The target is the EKC/KEOPS complex subunit CGI121 from Agaricomycetes.

Target sequence: METFTFPQFSRERSTVHAALFTNVSNAGALRKRIIDAAGMEGEAGERERDAVNFAFIDARLITSRLHLQTAIYHAILAESQNSLRTRTVHSEVLWMLNPTNNITEALRRYGVSDKTASVIVVSMDGATSDKMAAAVTGALSPFGALDTVTDWAAVKKYHKLNGEAGIEKGGRTAVDRVVVSIVAMKNVMS

Starting minibinder: MLKEYTKEDFENFVENPLEILKEVLKEEKGIEIGSKKFKKFKKKFKDDAPFLKDLEQFEKNRKQ

Backbone model:
Amino acid sequence: METFTFPQFSRERSTVHAALFTNVSNAGALRKRIIDAAGMEGEAGERERDAVNFAFIDARLITSRLHLQTAIYHAILAESQNSLRTRTVHSEVLWMLNPTNNITEALRRYGVSDKTASVIVVSMDGATSDKMAAAVTGALSPFGALDTVTDWAAVKKYHKLNGEAGIEKGGRTAVDRVVVSIVAMKNVMS
Amino acid sequence: MLKEYTKEDFENFVENPLEILKEVLKEEKGIEIGSKKFKKFKKKFKDDAPFLKDLEQFEKNRKQ
């Protein structure tokens, strides 16, 4: 499990935890639970929203800890400035990761689908790994597993990096530098 | 193969993202702002490339 510290943000957002789960078997049920919780009324609805109060990210599209950390930073910054482009800070992480302004595209690409087998769970309220593991049925794995989990072809496709000699020579390190730089730029001048 | 995270790496990316993106595109893609390659790269995103539009505006502002 990874921990990111942002001392510039409020106490509630100054410590963020991220856990990588592999061999995930409940992605479809999780996706449905997230959608259902958003619309559910009453105290039962509040309990369901609390139970899935995380960002759930397709781990195949994360290139490094820094890539993820930079997206989380910008999502929390947007929340603190009351400038979210999406409905929640959690969906904002997904939007920050995508190189375009298309919200539906970002959620489709970076969110959990029925076929997702590797999920990064991001807690922005200090929740423990036990709470994350209650939401996701899979194996808690070290972030070093991204070496085999990351779909570098999909990352290059989404960032329009195919067929570039510099990218081919620089390999994964070059792709990582480009995608982190794009995320770092997201919404900075707006 | 994942790059090890440092506090300095994160701070560098968030403190000066415009200059870093400009440098990274030049180093990794051979793309200079305003070049033919830059315009071609923008078209791959079907005019939905906010990071490239912002980078152009940044460079214009810097030259004033």

Every structure and every effect on binding below is a computational prediction, not a measurement.

## Design 1: Different aromatic rings

Does the binder gain or lose affinity with F10W and F58Y? It is predicted to lose a great deal.

In the starting design, our first parent, Phe10 in helix 1 rests against the target's Phe6, Leu66, Gln69 and Tyr73, while Phe58 in helix 4 only grazes target Met189. The variant has no reliable bound structure. Tryptophan may be too bulky for its site, though either mutation could be responsible.

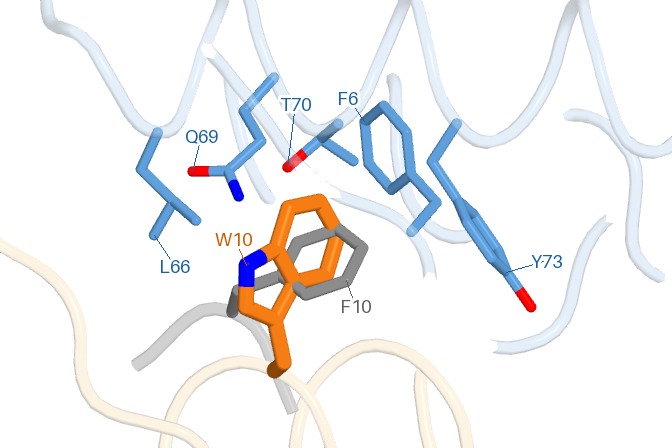
F10W beside target Phe6, Leu66, Gln69 and Tyr73, with the old side chain gray, the new one orange and target residues blue. In every panel, a dashed line is a polar contact in that particular model; the description keeps to bonds found in a majority of the models.

## Design 2: Leu18 and Asn61

Are L18F and N61R likely to harm binding? No, they are predicted to help, and this design becomes the parent.

Leu18 in helix 2 touches the target's Met185 and Met189. Phenylalanine keeps both and reaches target Val188, plausibly because a broad ring covers this greasy patch better. Position 61 in helix 4 only brushes target Met189 before and after. The contacts point to Phe18, but the mutations are not tested separately.

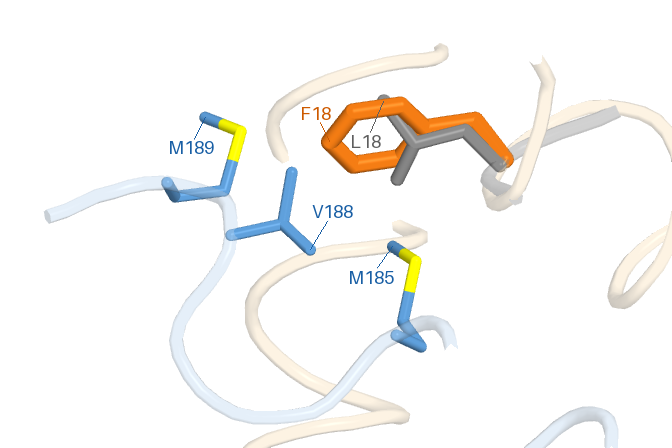
L18F with target Met185, Val188 and Met189.

## Design 3: Reversing a charge

True or false: D54K would favor binding. False; on this parent, it is expected to disfavor binding strongly.

Asp54 in helix 4 lies against target Met189. With lysine there, the binder cannot be placed with confidence. The aspartate has no salt bridge with the target to lose, so the contacts leave the drop unexplained.

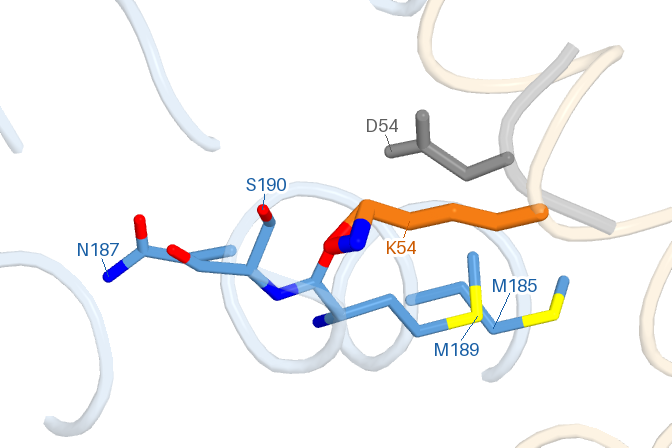
D54K near target Met185, Asn187, Met189 and Ser190.

## Design 4: Lysine at position 10

Does F10K raise or lower affinity relative to the parent? It lowers predicted affinity sharply.

The binder gives up the ring that sits among target Phe6, Leu66, Gln69 and Tyr73, and no convincing complex emerges. A flexible, charged lysine is probably a poor substitute in this largely hydrophobic site.

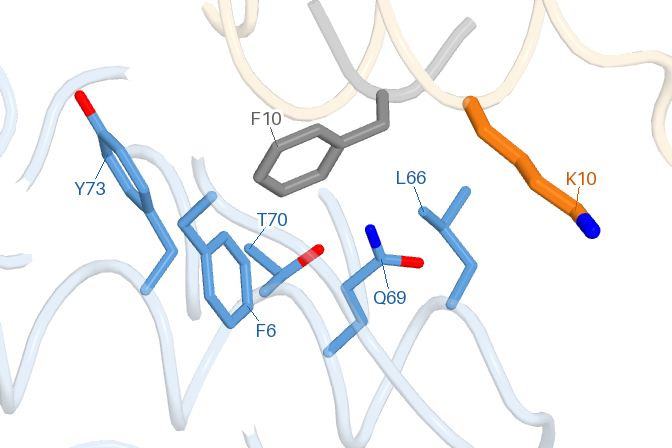
F10K among target Phe6, Leu66, Gln69, Thr70 and Tyr73.

## Design 5: An amide at position 7

Is K7Q likely to be harmful? No, it is modelled as beneficial to binding, and it is carried forward.

Lys7 in helix 1 has no lasting contact with the target, whereas glutamine forms a hydrogen bond to target Gln69. Amides can both donate and accept hydrogen bonds, which makes them natural partners. Small shifts may also contribute: binder Pro50 meets target Pro99, while binder Leu2 leaves target Ser64.

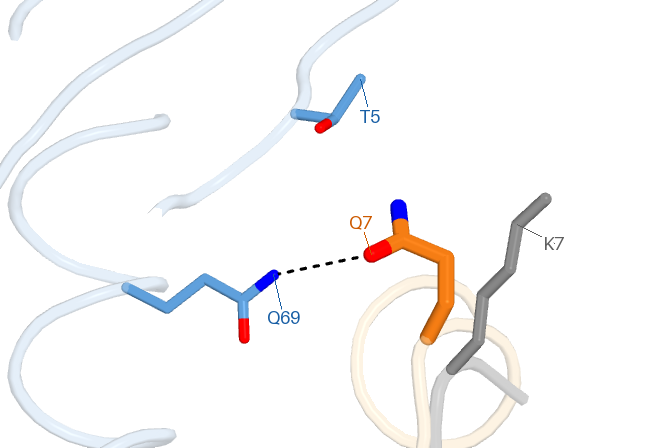
K7Q with target Thr5 and Gln69.

## Design 6: Val14 and Leu21

True or false: V14M with L21T would improve on the parent. False; the pair is predicted to weaken binding.

Met14 in helix 1 still touches target Tyr73, and Thr21 in helix 2 still meets target Ser181 and Met185. Nearby contacts rearrange, with binder Pro17 losing target Ala184 and Met185, and binder Phe13 trading target Leu66 for Ala184. The smaller, polar threonine may fill its site less well, although the longer methionine could also disturb the fit.

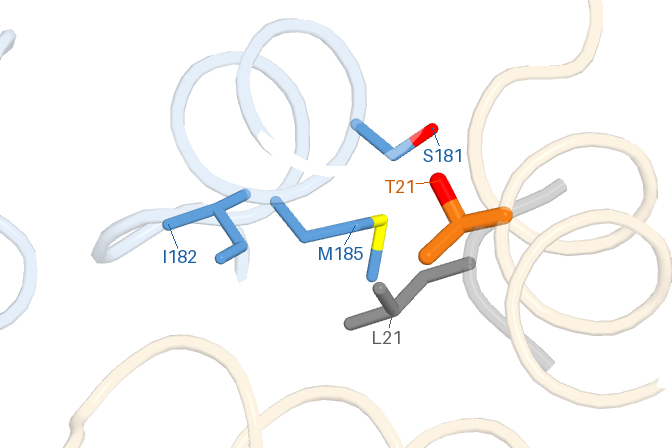
L21T against target Ser181, Ile182 and Met185.

## Design 7: Along helix 2

Do L21V and E28Y together gain or lose affinity? They lose heavily in the prediction.

Val21 keeps leucine's partners. Tyr28 lies against target Ala174, Arg177 and Val178 and makes backbone hydrogen bonds to Gly166 and Ile167, but it cannot replace Glu28's salt bridge to target Arg177. Binder Glu27 loses its bridge to that arginine too. The missing charge pairing is a likely cause, with the shorter valine possibly adding to it.

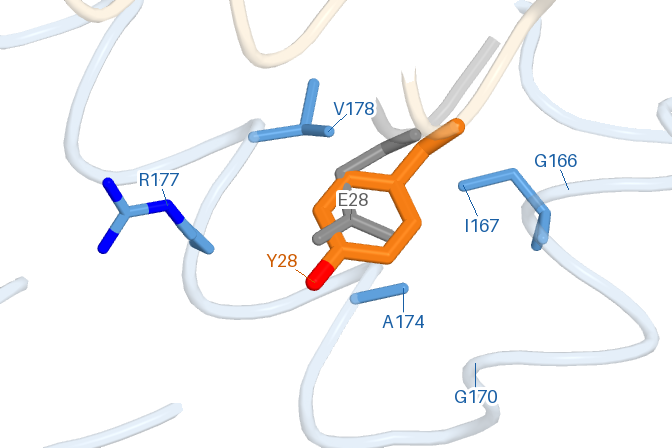
E28Y with target Gly166, Ile167, Ala174, Arg177 and Val178.

## Design 8: Lys54 alongside Gln7

Is D54K likely to hurt now that the parent carries Gln7? Yes, computed binding is again far worse.

The parent's Asp54 still rests on target Met189, and the lysine variant again has no dependable placement. Gln7 is evidently not enough to make the swap tolerable.

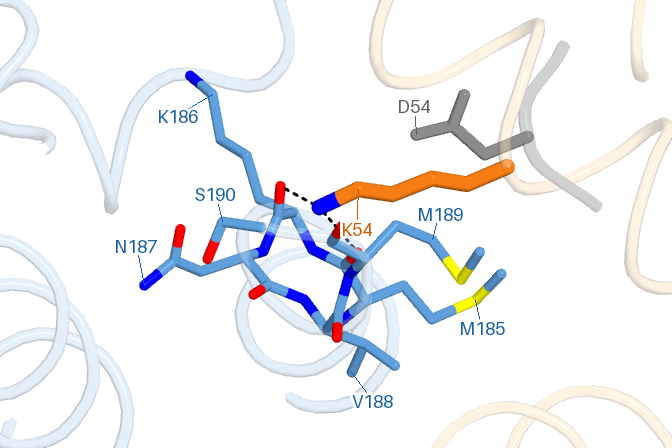
D54K beside the target stretch from Met185 to Ser190.

## Design 9: Phe10 and Phe45

True or false: combining F10N and F45G would favor binding. False; it is expected to disfavor binding.

The binder settles into a different pose. Asn10 leaves the site around target Phe6 and Tyr73, making a backbone hydrogen bond to target Arg65 instead. In helix 3, Phe45 had covered target Pro99, His159 and Lys160, where glycine holds on to nothing. Together the rings probably help set the binder's orientation.

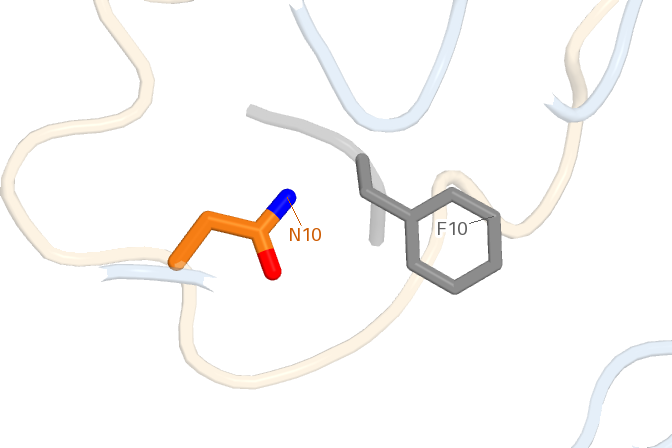
F10N, with the old binder laid onto the new pose and no target residue close enough to draw.

## Design 10: Phe45 and Phe51

Does affinity rise or fall with F45Q and F51A? It is predicted to fall steeply.

Both parent rings touch target Pro99, with Phe45 extending to target His159 and Lys160, and Phe51 in helix 4 to target Ile182. Without them, no trustworthy pose appears. A polar glutamine and a small alanine presumably offer this patch too little nonpolar surface.

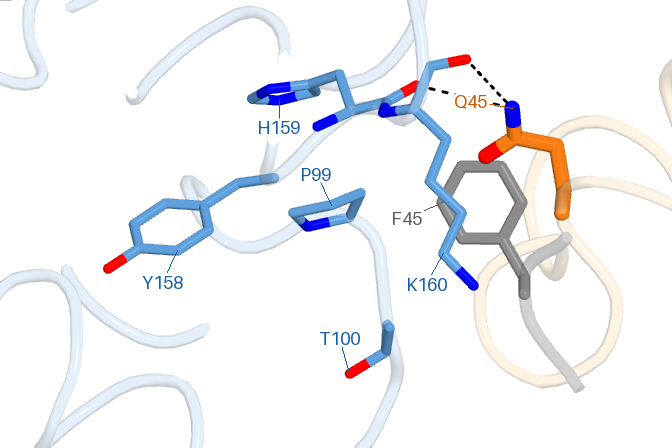
F45Q near target Pro99, Thr100, Tyr158, His159 and Lys160.

## Design 11: Histidine at position 27

Is E27H likely to damage binding? Yes, and the predicted damage is large.

Glu27 in helix 2 forms a salt bridge with target Arg177, while the mostly neutral histidine finds no stable partner. Packing slips as well, including binder Val24 on target Ser181 and binder Glu28 on target Val178. This single mutation suggests that the charge pair helps seat the whole helix.

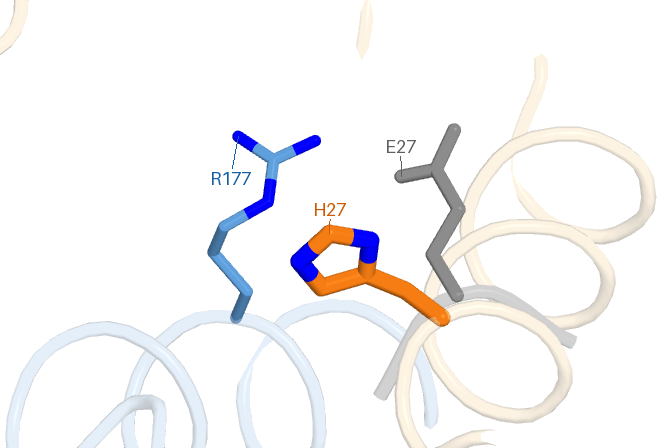
E27H beside target Arg177.

## Design 12: Asp48 and Asp54

True or false: D48L plus D54E would strengthen binding. False; modelled binding is much weaker.

Asp48, in the loop before helix 4, touches target Thr100 and hydrogen bonds to the backbone of target Asn101. A leucine side chain cannot make that bond, which may be why the variant lacks a credible pose. Lengthening Asp54 next to target Met189 could also matter.

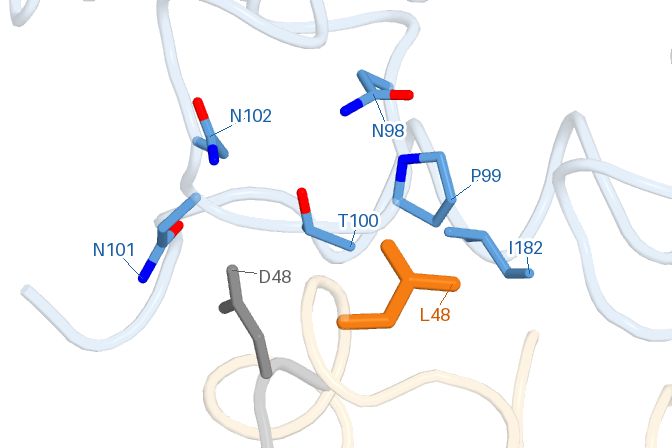
D48L near target Pro99, Thr100 and Asn101, with the variant laid onto the parent's pose.

## Design 13: Phe41 and Asp48

Does a design with F41H and D48L gain affinity or lose it? The prediction is a large loss.

In the parent, Phe41 in helix 3 leans on target Lys160, and Asp48 bonds to the target loop at Asn101. The variant's placement is uncertain. Leu48 recurs here, which casts suspicion on it, but the more polar His41 may share the blame.

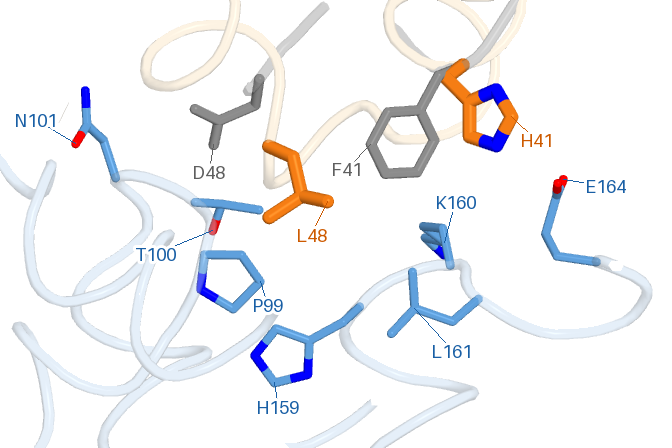
D48L and F41H laid onto the parent's pose, near target Thr100, Asn101, Lys160 and Leu161.

## Design 14: Lysine at position 48

Are D48K and D54E likely to impair binding? Yes, they are predicted to impair it severely.

Glu54 keeps the contact with target Met189, but Lys48 only skims target Pro99 and Thr100, and the bond to Asn101 is gone. Binder Pro50 and Phe51 also come away from target Pro99. The target loop seems to prefer a short hydrogen bond acceptor, although Asp48 is never mutated alone.

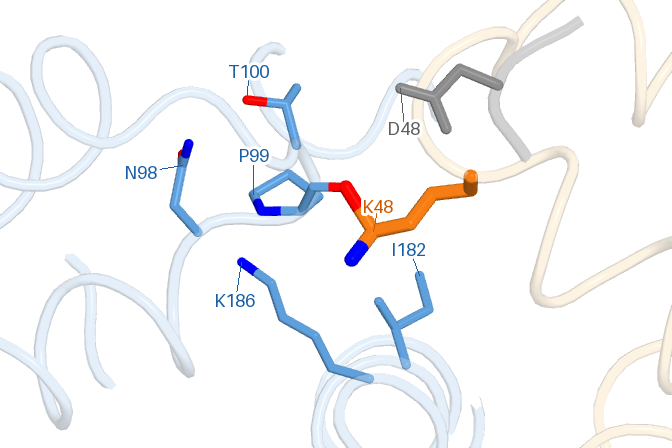
D48K near target Asn98, Pro99 and Thr100, with the old binder laid onto the new pose.

## Design 15: Serine at position 13

True or false: F13S would help binding. False; it is expected to hurt badly.

Phe13 in helix 1 spans target Leu66 and Val180, linking separate helices of the target. The variant yields no reliable complex, probably because serine is too small and polar to cover that surface.

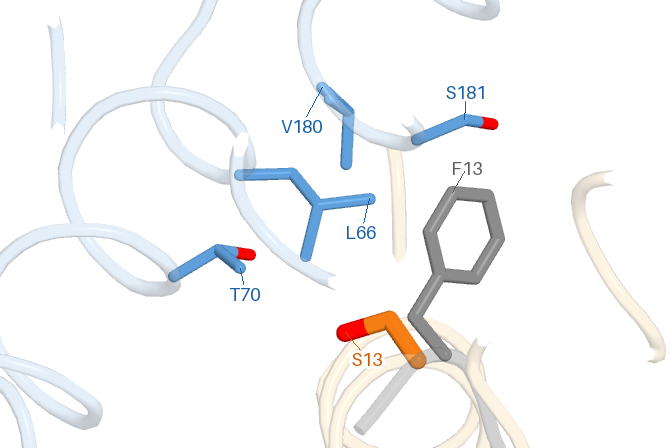
F13S with target Leu66, Thr70, Val180 and Ser181.

## Design 16: Gln7 and Ile20

Is affinity gained or lost with Q7I and I20V? Neither; predicted binding is about the same, and the parent stays.

Ile7 gives up the hydrogen bond to target Gln69, and position 20 in helix 2 hardly reaches target Ser181 either way. The bond therefore looks dispensable, unless valine offsets its loss.

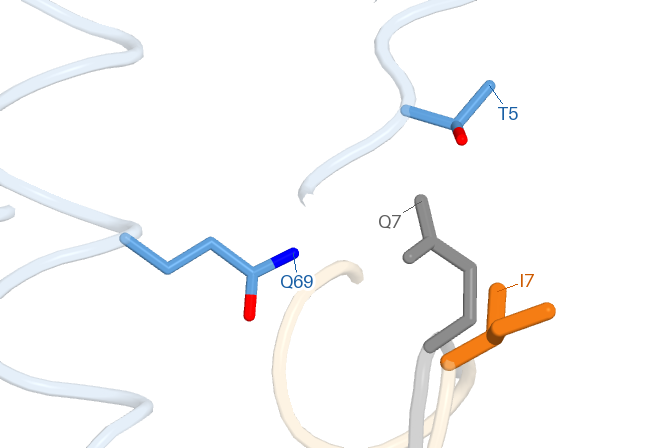
Q7I with target Thr5 and Gln69.

## Design 17: Lys29 and Asp54

Is pairing K29L with D54K likely to harm binding? No, it is predicted to improve binding, and both mutations are kept.

Leu29 in helix 2 gives up lysine's salt bridge to target Glu164 but still nestles against target Leu161, Glu164 and Ile167, a partly greasy site that may suit it better. Lys54 trades target Met189 for Met185 and hydrogen bonds to the backbone of target Val188. Farther off, binder Tyr5 switches its hydrogen bonding from target Asp176 to Arg65 and Gln69.

Since D54K alone fares far worse on this same parent, Leu29 appears to change what position 54 can accept. The contacts do not show how.

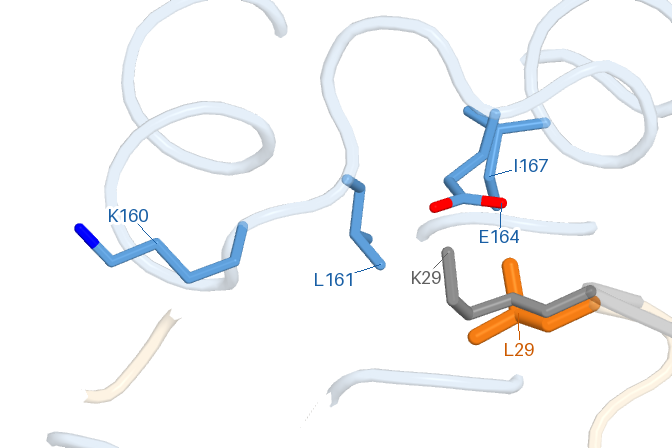
K29L among target Lys160, Leu161, Glu164 and Ile167.

## What this target wants

Design 17 is the best overall, with far better predicted binding than the start. It carries K7Q, L18F, K29L, D54K and N61R.

Final sequence: MLKEYTQEDFENFVENPFEILKEVLKEELGIEIGSKKFKKFKKKFKDDAPFLKKLEQFEKRRKQ

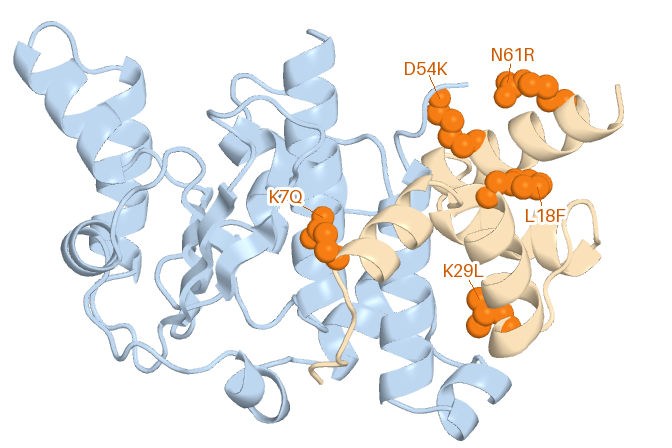
The final complex, with the target pale blue, the binder pale orange and side chains that differ from the start as orange spheres.

The predictions favor a broad hydrophobic face. Binder Phe10 and Phe13, around target Leu66, have the clearest support. Paired mutations also suggest keeping binder Phe45 and Phe51 by target Pro99, Phe18 and Leu21 by target Met185, and Leu29 by target Leu161 and Ile167.

They also favor well-placed acidic side chains: binder Glu27 and probably Glu28 facing target Arg177, and probably Asp48 at the backbone of target Asn101. Binder position 7 is more forgiving, though glutamine does better than lysine.

The predictions argue against small or polar replacements for the central rings, and against removing those acids. They also warn against judging a mutation out of context, since lysine at binder position 54 is favored here only alongside Leu29.